The target is the sulfur carrier protein ThiS from Campylobacterales.

Target sequence: MNIKVNGEVKEYPDNLTLDKLIDDLGIKDKVMASAVNMEIVKKDNWSSCILKDGDIIELLDFVGGG

Starting antibody Fv, with heavy (HC) and light (LC) chains each numbered sequentially: VH: QVQLQQSGPRLVRPSQTLSLTCAISGDSVDSEGYAWNWIRQSPSRGLEWLGYTFLVDEWHNDYAVSVKSRITVNPDTSRNQFTLQLNSVTPEDTALYYCARSLLLSALWYWGQGTLVTVSS VL: QSALTQPASVSGSPGQSITISCTGTSSDGRITNEVSWYQQHPDKAPKVLLYYVDFRISGVSSRFSGSKSGNTASLTISGLQAEDQADYHCSSLISPSLRVFGGGTKLTVL

Predicted starting complex, target first:
């Protein structure tokens, strides 16, 4: 599937969860907040949030900037 | 539908503090993941982002370097609003001031109506 | 001097296409993947058209499109209409404390 992460198109296997995306990016301890398709996904729900083709993901890291 | 309604003085004397209020309807200022921003607009500098307040577990703030020593942005959950305080103003702070909401730090989707503030003797 | 450079004015006739450029001027005024475009009619607050370079906000006409190449972002308006006459501003988010704007472009529809 193709998803957009902070404006950058990335290719990942189908049925990837948001927490696995964040792990793959190597930023799990840096991300303070996330949104999928303009809806906030709280940290407790990252592992149950299944990503779909065309999803727009925004990840916010307060340490070191965007 | 989220709406932002601004209030505050239109004239402030040099060296005083500029204080503006942005009242929110259709959502809560303490909704997690939304940043509550102040922006100003002048003929000489165009649009200029000033700062935000933002709730994720706790309240966070960031401010533009140009005003960081003089600015404070605070939420007021009891009145469902947020405020701008800009200390020690000069005529260069004369501008049309806007409040705006963003999801995280994305685009500024909802804007207030604007408050023209003149700083002069 | 604005952190991002836009042409001061652009004009076009109804039905034509126009493009407004937005170019970074420095490391503290650069084009990132977090570019947004705003339309501002006289005496109105800005209204977001695009974010993340090319994503249209719900309800924005498909006549508005965006692109990015290197340190330049572009807004293209096809099929110009009289109501497109407005000021247009680009913005780039560089860090949590550094959101910058272009100087604005006045679009005149002749």
């Amino acid at each position: 599937m193709n998803i957009k992460v902070n404006g950058e198109v990335k290719e990942y296997p189908d049925n990837l969860t948001l927490d696995k995306l964040i792990d793959d990016l190597g930023i799990k301890d840096k991300v303070m907040a996330s949104a999928v398709n303009m809806e906030i996904v709280k940290k407790d729900n990252w592992s149950s949030c299944i990503l779909k083709d065309g999803d727009i993901i925004e990840l916010l890291d307060f340490v070191g900037g965007g | 539908q989220v709406q932002l309604q601004q209030s505050g003085p239109r004239l402030v004397r040099p060296s005083q503090t500029l204080s503006l209020t942005c009242a929110i309807s259709g959502d809560s200022v303490d909704s997690e993941g939304y940043a509550w921003n102040w922006i100003r607009q002048s003929p000489s500098r165009g649009l200029e982002w000033l700062g935000y307040t933002f709730l994720v577990d706790e309240w966070h703030n960031d401010y533009a370097v140009s005003v960081k020593s003089r600015i404070t942005v605070n939420p007021d959950t009891s009145r469902n609003q947020f405020t701008l305080q800009l200390n020690s103003v000069t005529p260069e702070d004369t501008a049309l001031y806007y409040c705006a909401r963003s999801l995280l730090l994305s685009a500024l989707w909802y804007w207030g109506q604007g408050t023209l503030v003149t700083v002069s003797s | 001097q604005s952190a991002l450079t836009q042409p001061a004015s652009v004009s076009g006739s109804p039905g034509q296409s126009i493009t407004i450029s937005c170019t970074g001027t420095s490391s503290d005024g650069r084009i990132t993947n977090e570019v947004s475009w705003y339309q501002q009619h006289p005496d109105k607050a800005p209204k977001v058209l695009l974010y993340y370079v090319d994503f249209r906000i719900s309800g924005v006409s498909s006549r508005f499109s965006g692109s990015k190449s290197g340190n330049t972002a572009s807004l293209t308006i096809s099929g110009l209409q009289a109501e497109d006459q407005a000021d247009y501003h680009c913005s780039s988010l560089i860090s949590p404390s550094l959101r910058v704007f272009g100087g604005g472009t006045k679009l005149t529809v002749l």

All structures and binding outcomes here are computed, and none has been measured.

Q: With the starting design as the reference, what does HC L105->F in CDR-H3 do?

A: It is predicted to diminish binding, so the reference stands. The leucine rests against target L60. The candidate cannot be placed reliably on the target, so its contacts offer no explanation.

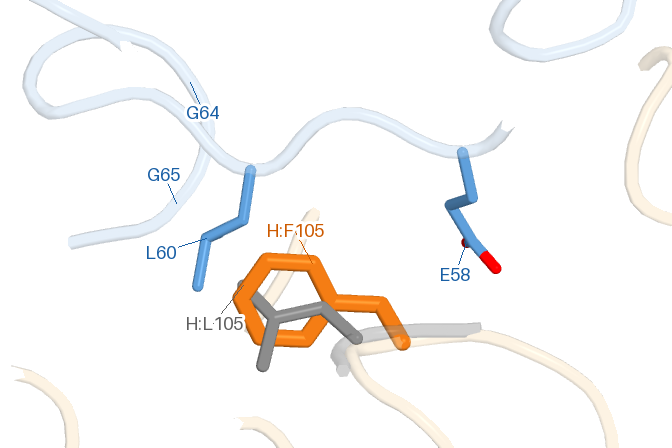
HC L105->F with target E58, L60, G64 and G65; the old side chain is gray, the new one orange and target residues blue. Each close-up shows one of several predicted models, with close polar atoms joined by dashes; the description keeps to bonds found in a majority of the models.

Q: How does LC F55->E in CDR-L2 fare?

A: It is predicted to boost binding greatly, and the candidate becomes the reference. Phenylalanine touches only target I56. Glutamate keeps that contact and forms a salt bridge with target K4, which also gains contact with LC Y52. Since LC D54 already pairs with this lysine, the gain probably comes from surrounding its positive charge with acidic groups.

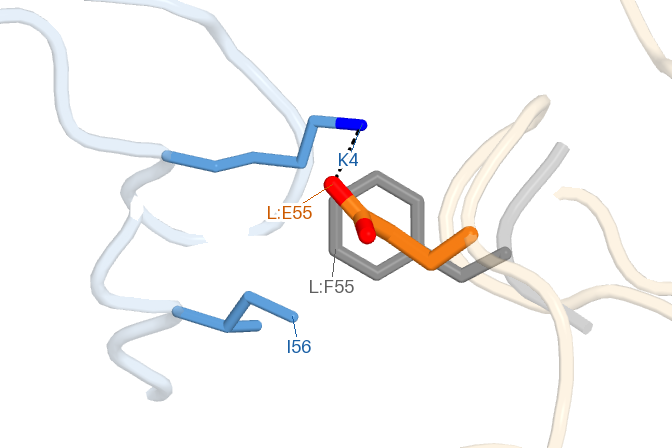
LC F55->E with target K4 and I56.

Q: What follows from HC L103->V in CDR-H3?

A: The mutation is predicted to stabilize the complex and is carried forward. Leucine contacts target A35, M38 and I40, and the shorter valine keeps M38 and I40. Meanwhile HC Y34 reaches target I40 and HC S106 reaches target M38, suggesting that a smaller hydrophobic residue lets its neighbors settle closer.

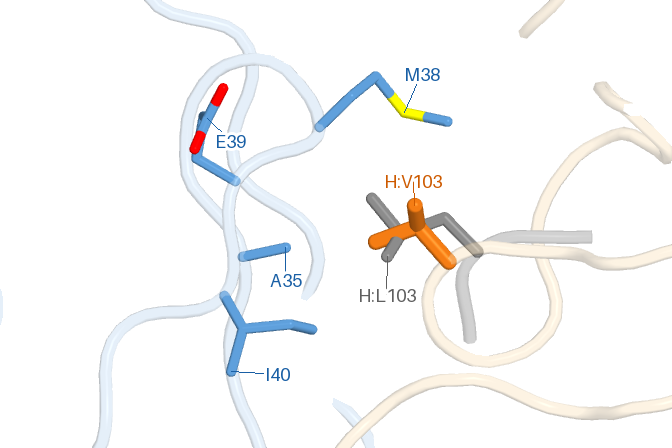
HC L103->V with target A35, M38, E39 and I40.

Q: How does HC S106->K in CDR-H3 compare with the reference?

A: The candidate is expected to be a weaker binder, and serine stays. Lysine keeps the contact with target M38 and reaches target E58, but forms no salt bridge. Although HC L104 gains target L60, the backbone hydrogen bond between HC L105 and target E58 disappears, which may account for the loss.

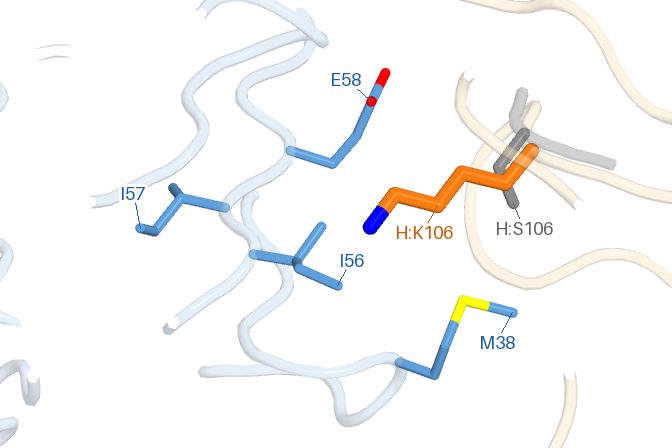
HC S106->K with target M38, I56, I57 and E58.

Q: What is the effect of HC W109->F in CDR-H3?

A: It is predicted to be harmless but brings no gain, so tryptophan stays. Either ring lies against target M38, and the smaller one appears sufficient. HC S106 loses its contact with that methionine, while HC L104 picks up target L60.

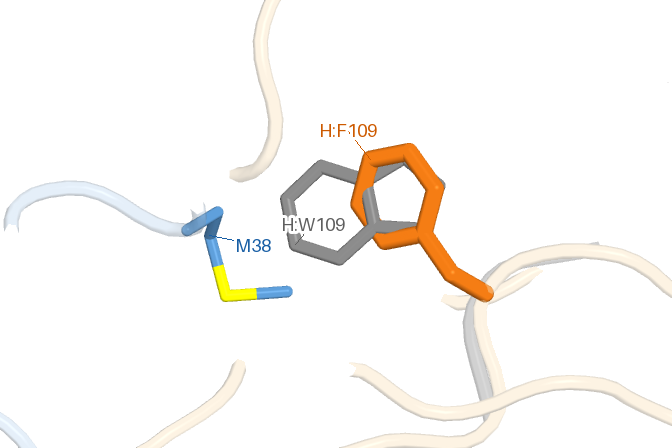
HC W109->F with target M38.

Q: What happens with HC G33->M in CDR-H1?

A: This mutation is predicted to destabilize the complex and is dropped. Glycine only grazes target I40, whereas methionine reaches target A33, I40 and K42. In exchange, HC V56, V103 and L104 lose target A33, I40 and A35, respectively. The added bulk seems to displace residues that already cover this surface.

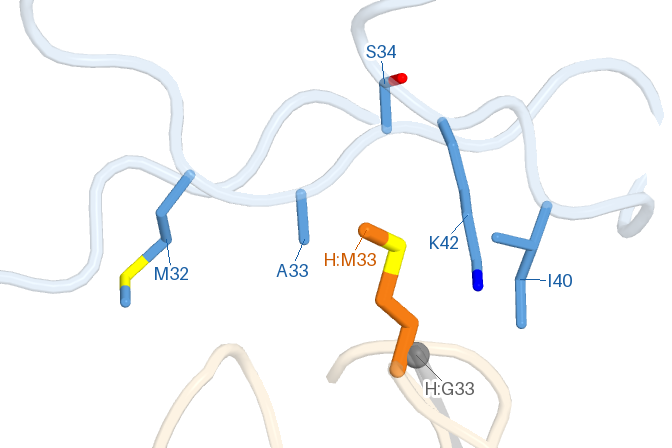
HC G33->M with target M32, A33, S34, I40 and K42.

Q: Where does HC L105->D in CDR-H3 rank?

A: It is level with the reference by the score, and leucine remains. Aspartate gives up target L60 but preserves the backbone hydrogen bond to target E58. HC L104 trades target A35 for L60, perhaps compensating. HC F54 also gains target M32, and LC E34 no longer sits near the like charge of target E58.

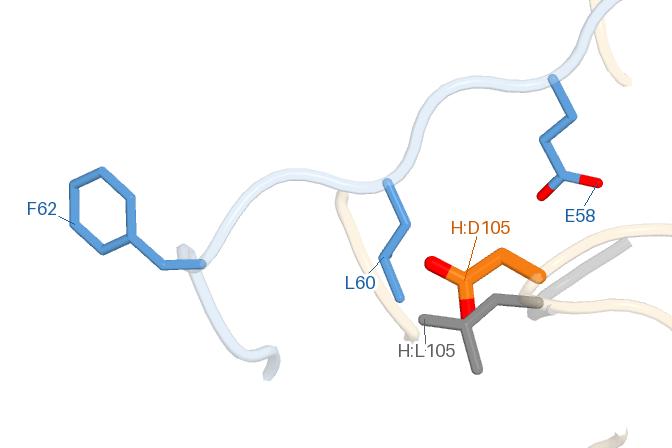
HC L105->D with target E58, L60 and F62.

Q: What does HC Y52->M in CDR-H2 do?

A: Predicted binding is about the same, and the reference stands. Neither side chain touches the target consistently. The shifts elsewhere, including HC H60 meeting target M32 and HC L104 exchanging target A35 for L60, add up to no clear benefit.

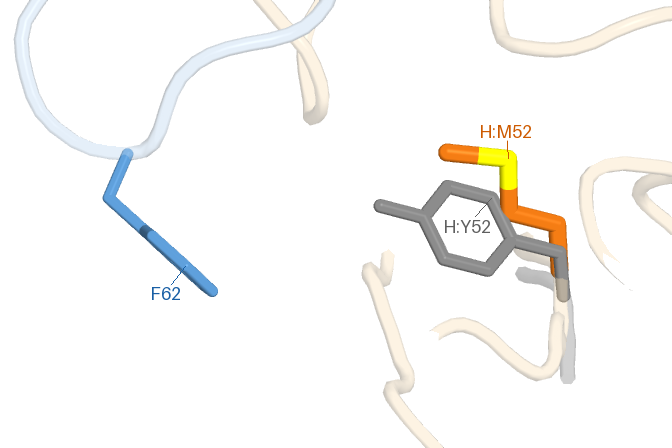
HC Y52->M with target F62.

Q: How does HC E58->R in CDR-H2 fare?

A: The charge reversal is predicted to be harmless, though it is not kept. Neither residue has a lasting target contact, which probably explains why the sign of the charge matters little here.

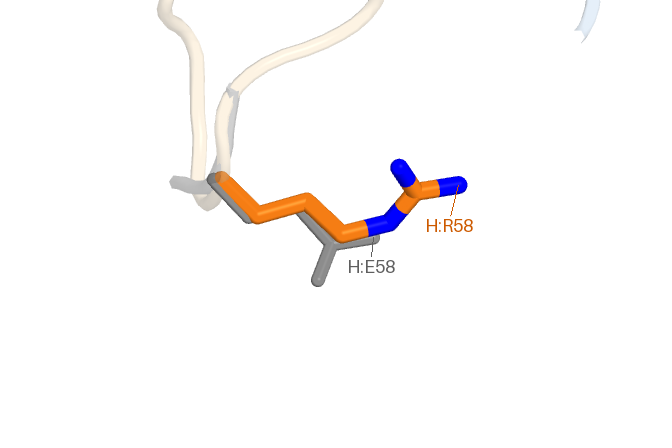
HC E58->R, with no target residue near enough to draw.

Q: What follows from LC Y52->R in CDR-L2?

A: The candidate is expected to bind about as well as the reference, which keeps tyrosine. Tyrosine lies across target K4, N6, G7, I56 and E58, with a backbone hydrogen bond to K4. Arginine covers less, but forms a salt bridge with target E58 and a hydrogen bond to the backbone of target N6. HC L105 loses its bond to target E58, and LC N33 leaves target G7. Gains and losses appear to cancel.

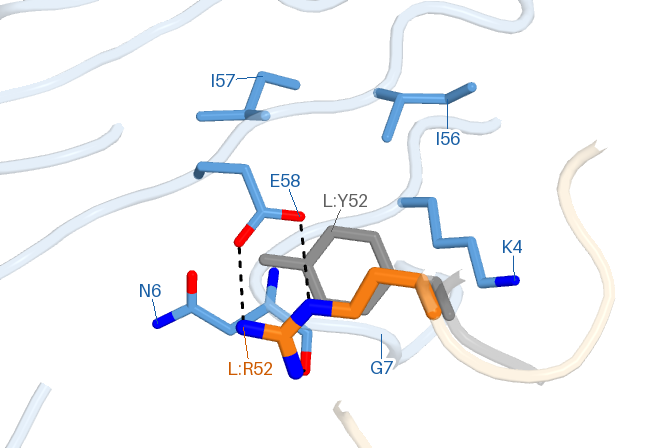
LC Y52->R with target K4, N6, G7, I56, I57 and E58.

Q: What is the effect of LC G29->V in CDR-L1?

A: It is predicted to leave binding essentially unchanged and is not adopted. Neither glycine nor valine engages the target steadily, so the extra hydrophobic surface has no evident partner there.

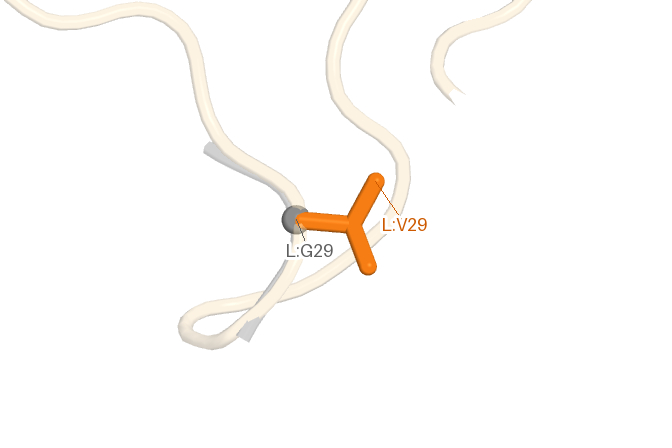
LC G29->V, with no target residue near enough to draw.

Q: How does HC L104->G in CDR-H3 compare with the reference?

A: It is predicted to diminish binding sharply, and leucine stays. Leucine spans target A33, S34, A35, I40 and E58, mostly strand residues, while glycine merely brushes target E58 and L60. Removing the side chain probably leaves this patch uncovered and may also loosen the loop.

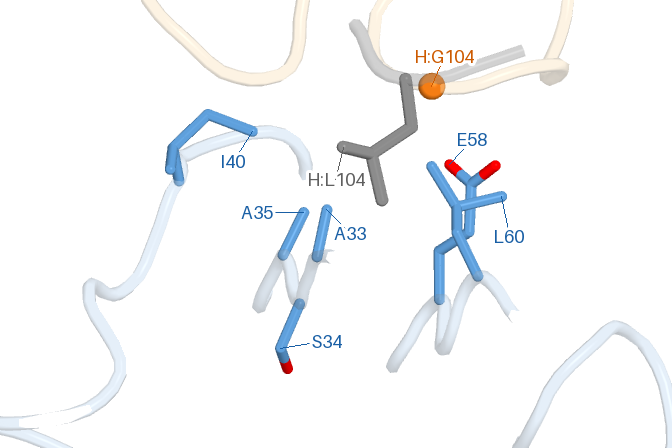
HC L104->G with target A33, S34, A35, I40, E58 and L60.

Q: What happens with LC Y52->K?

A: The candidate is inferior by the score and is set aside. Lysine keeps the backbone hydrogen bond to target K4 and forms a salt bridge with target E58, but gives up tyrosine's broad contact, and HC L105 loses its bond to target E58. Arginine makes a similar trade while holding on to target N6, which may be the difference.

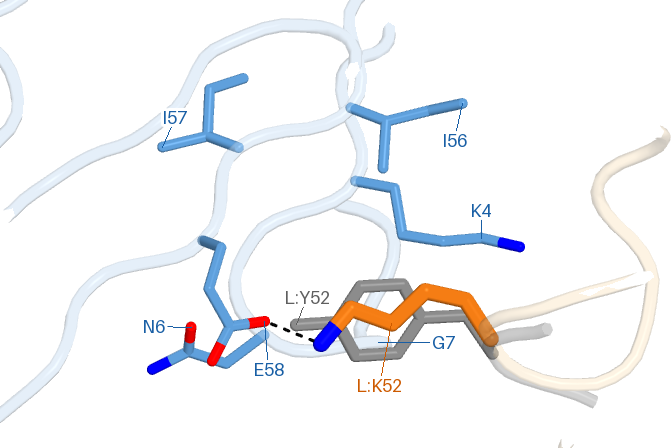
LC Y52->K with target K4, N6, G7, I56, I57 and E58.

Q: Where does LC Y52->Q rank?

A: It is comparable to the reference by the score, so tyrosine remains. Glutamine retains the backbone bond to target K4 and contact with target N6, G7 and E58. It also hydrogen bonds to E58 and to the target backbone at G7 and I57. Target E58 loses its bond with HC L105 but gains one with HC S106. This polar network apparently substitutes for the ring.

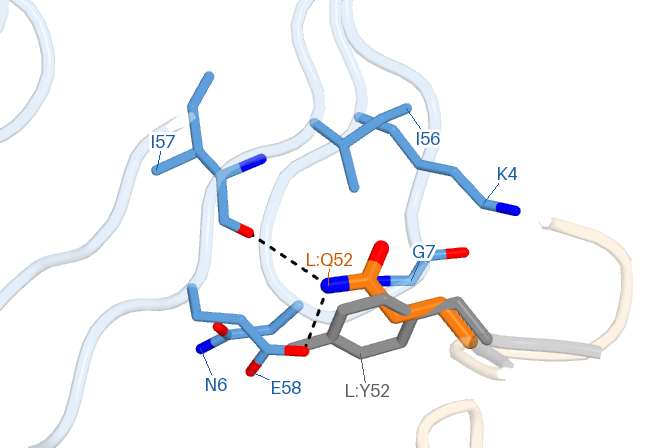
LC Y52->Q with target K4, N6, G7, I56, I57 and E58.

Q: What does the framework mutation LC Y51->W do?

A: It is predicted to be neither helpful nor harmful, and the reference stands. Both rings touch target M38 and I56, and tryptophan extends to target E58. That may be offset by HC S106 losing target M38 and LC Y52 fitting less closely against target K4.

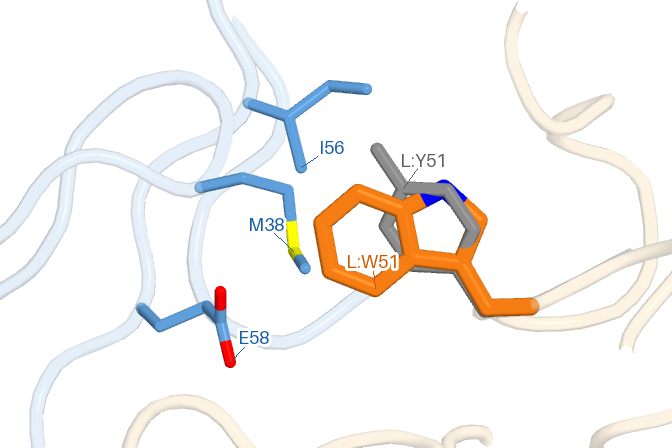
LC Y51->W with target M38, I56 and E58.

Q: How does HC L104->A fare?

A: The candidate is expected to be a far weaker binder and is dropped. Leucine's broad footprint shrinks to faint contact with target I40 and E58, and HC V56 loses target A33. Alanine lacks glycine's flexibility yet also costs heavily, so missing hydrophobic bulk is the likelier cause in both cases.

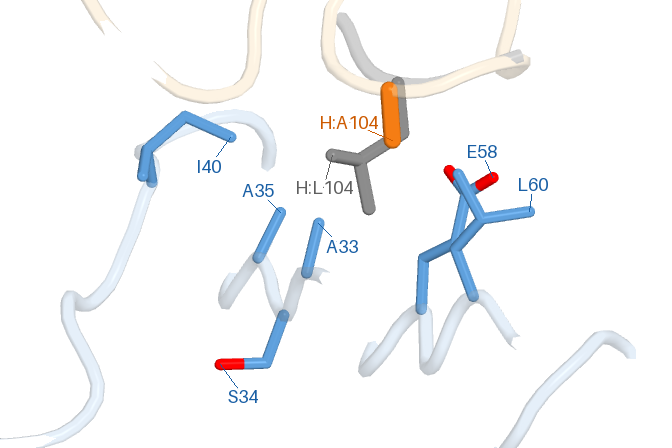
HC L104->A with target A33, S34, A35, I40, E58 and L60.

Q: What is the effect of HC F54->I in CDR-H2?

A: It is predicted to boost binding, and the candidate becomes the reference. Phenylalanine touches target L60 and F62. Isoleucine keeps F62, while HC L104 takes up target L60. The branched side chain may fit better, but the same HC L104 contact appears in candidates that do not improve, so the contacts leave this gain partly unexplained.

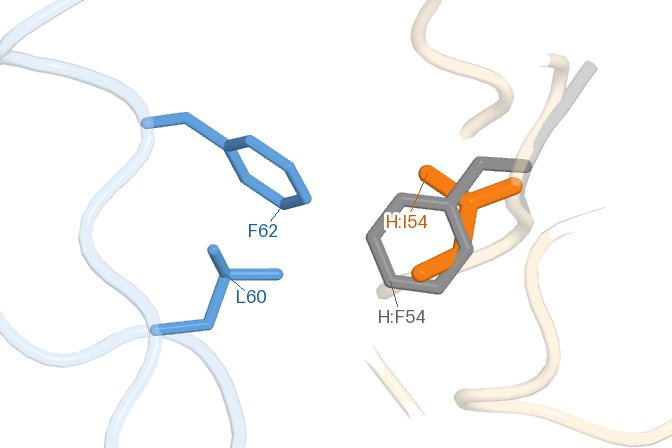
HC F54->I with target L60 and F62.

The best design of the series carries LC F55->E + HC L103->V + HC F54->I. It is expected to be a far stronger binder than the start, and its interface is modelled with confidence.

Final sequence: VH: QVQLQQSGPRLVRPSQTLSLTCAISGDSVDSEGYAWNWIRQSPSRGLEWLGYTILVDEWHNDYAVSVKSRITVNPDTSRNQFTLQLNSVTPEDTALYYCARSVLLSALWYWGQGTLVTVSS VL: QSALTQPASVSGSPGQSITISCTGTSSDGRITNEVSWYQQHPDKAPKVLLYYVDERISGVSSRFSGSKSGNTASLTISGLQAEDQADYHCSSLISPSLRVFGGGTKLTVL

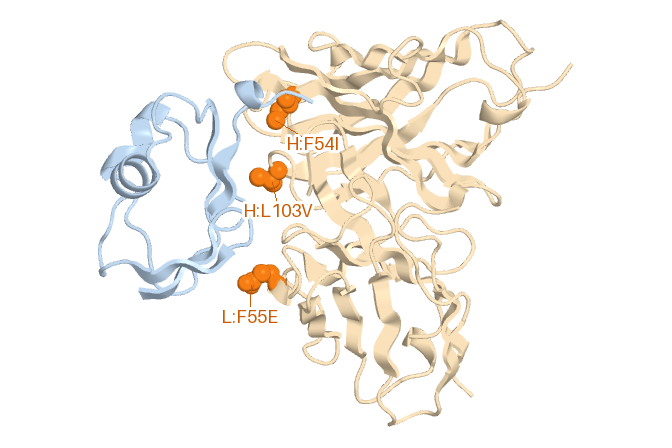
The final complex, with the target pale blue, the binder pale orange and side chains that differ from the start as orange spheres.

The predictions favor a hydrophobic center built on HC L104, whose leucine covers target A33, S34, A35, I40, E58 and L60. Around it they prefer compact, branched side chains: valine at HC 103 against target M38 and I40, and isoleucine at HC 54 against target F62. Target M38 accepts either aromatic residue tried at HC 109 and at LC 51.

On the polar side, they favor acidic residues facing target K4, with glutamate at LC 55 beside LC D54. LC 52 suits tyrosine, glutamine or arginine, which all touch target N6 and E58. The changes to avoid are glycine or alanine at HC 104 above all, then methionine at HC 33, phenylalanine at HC 105, and lysine at HC 106 or LC 52. The mutations tried at positions without steady contact, HC 52, HC 58 and LC 29, bring no predicted gain.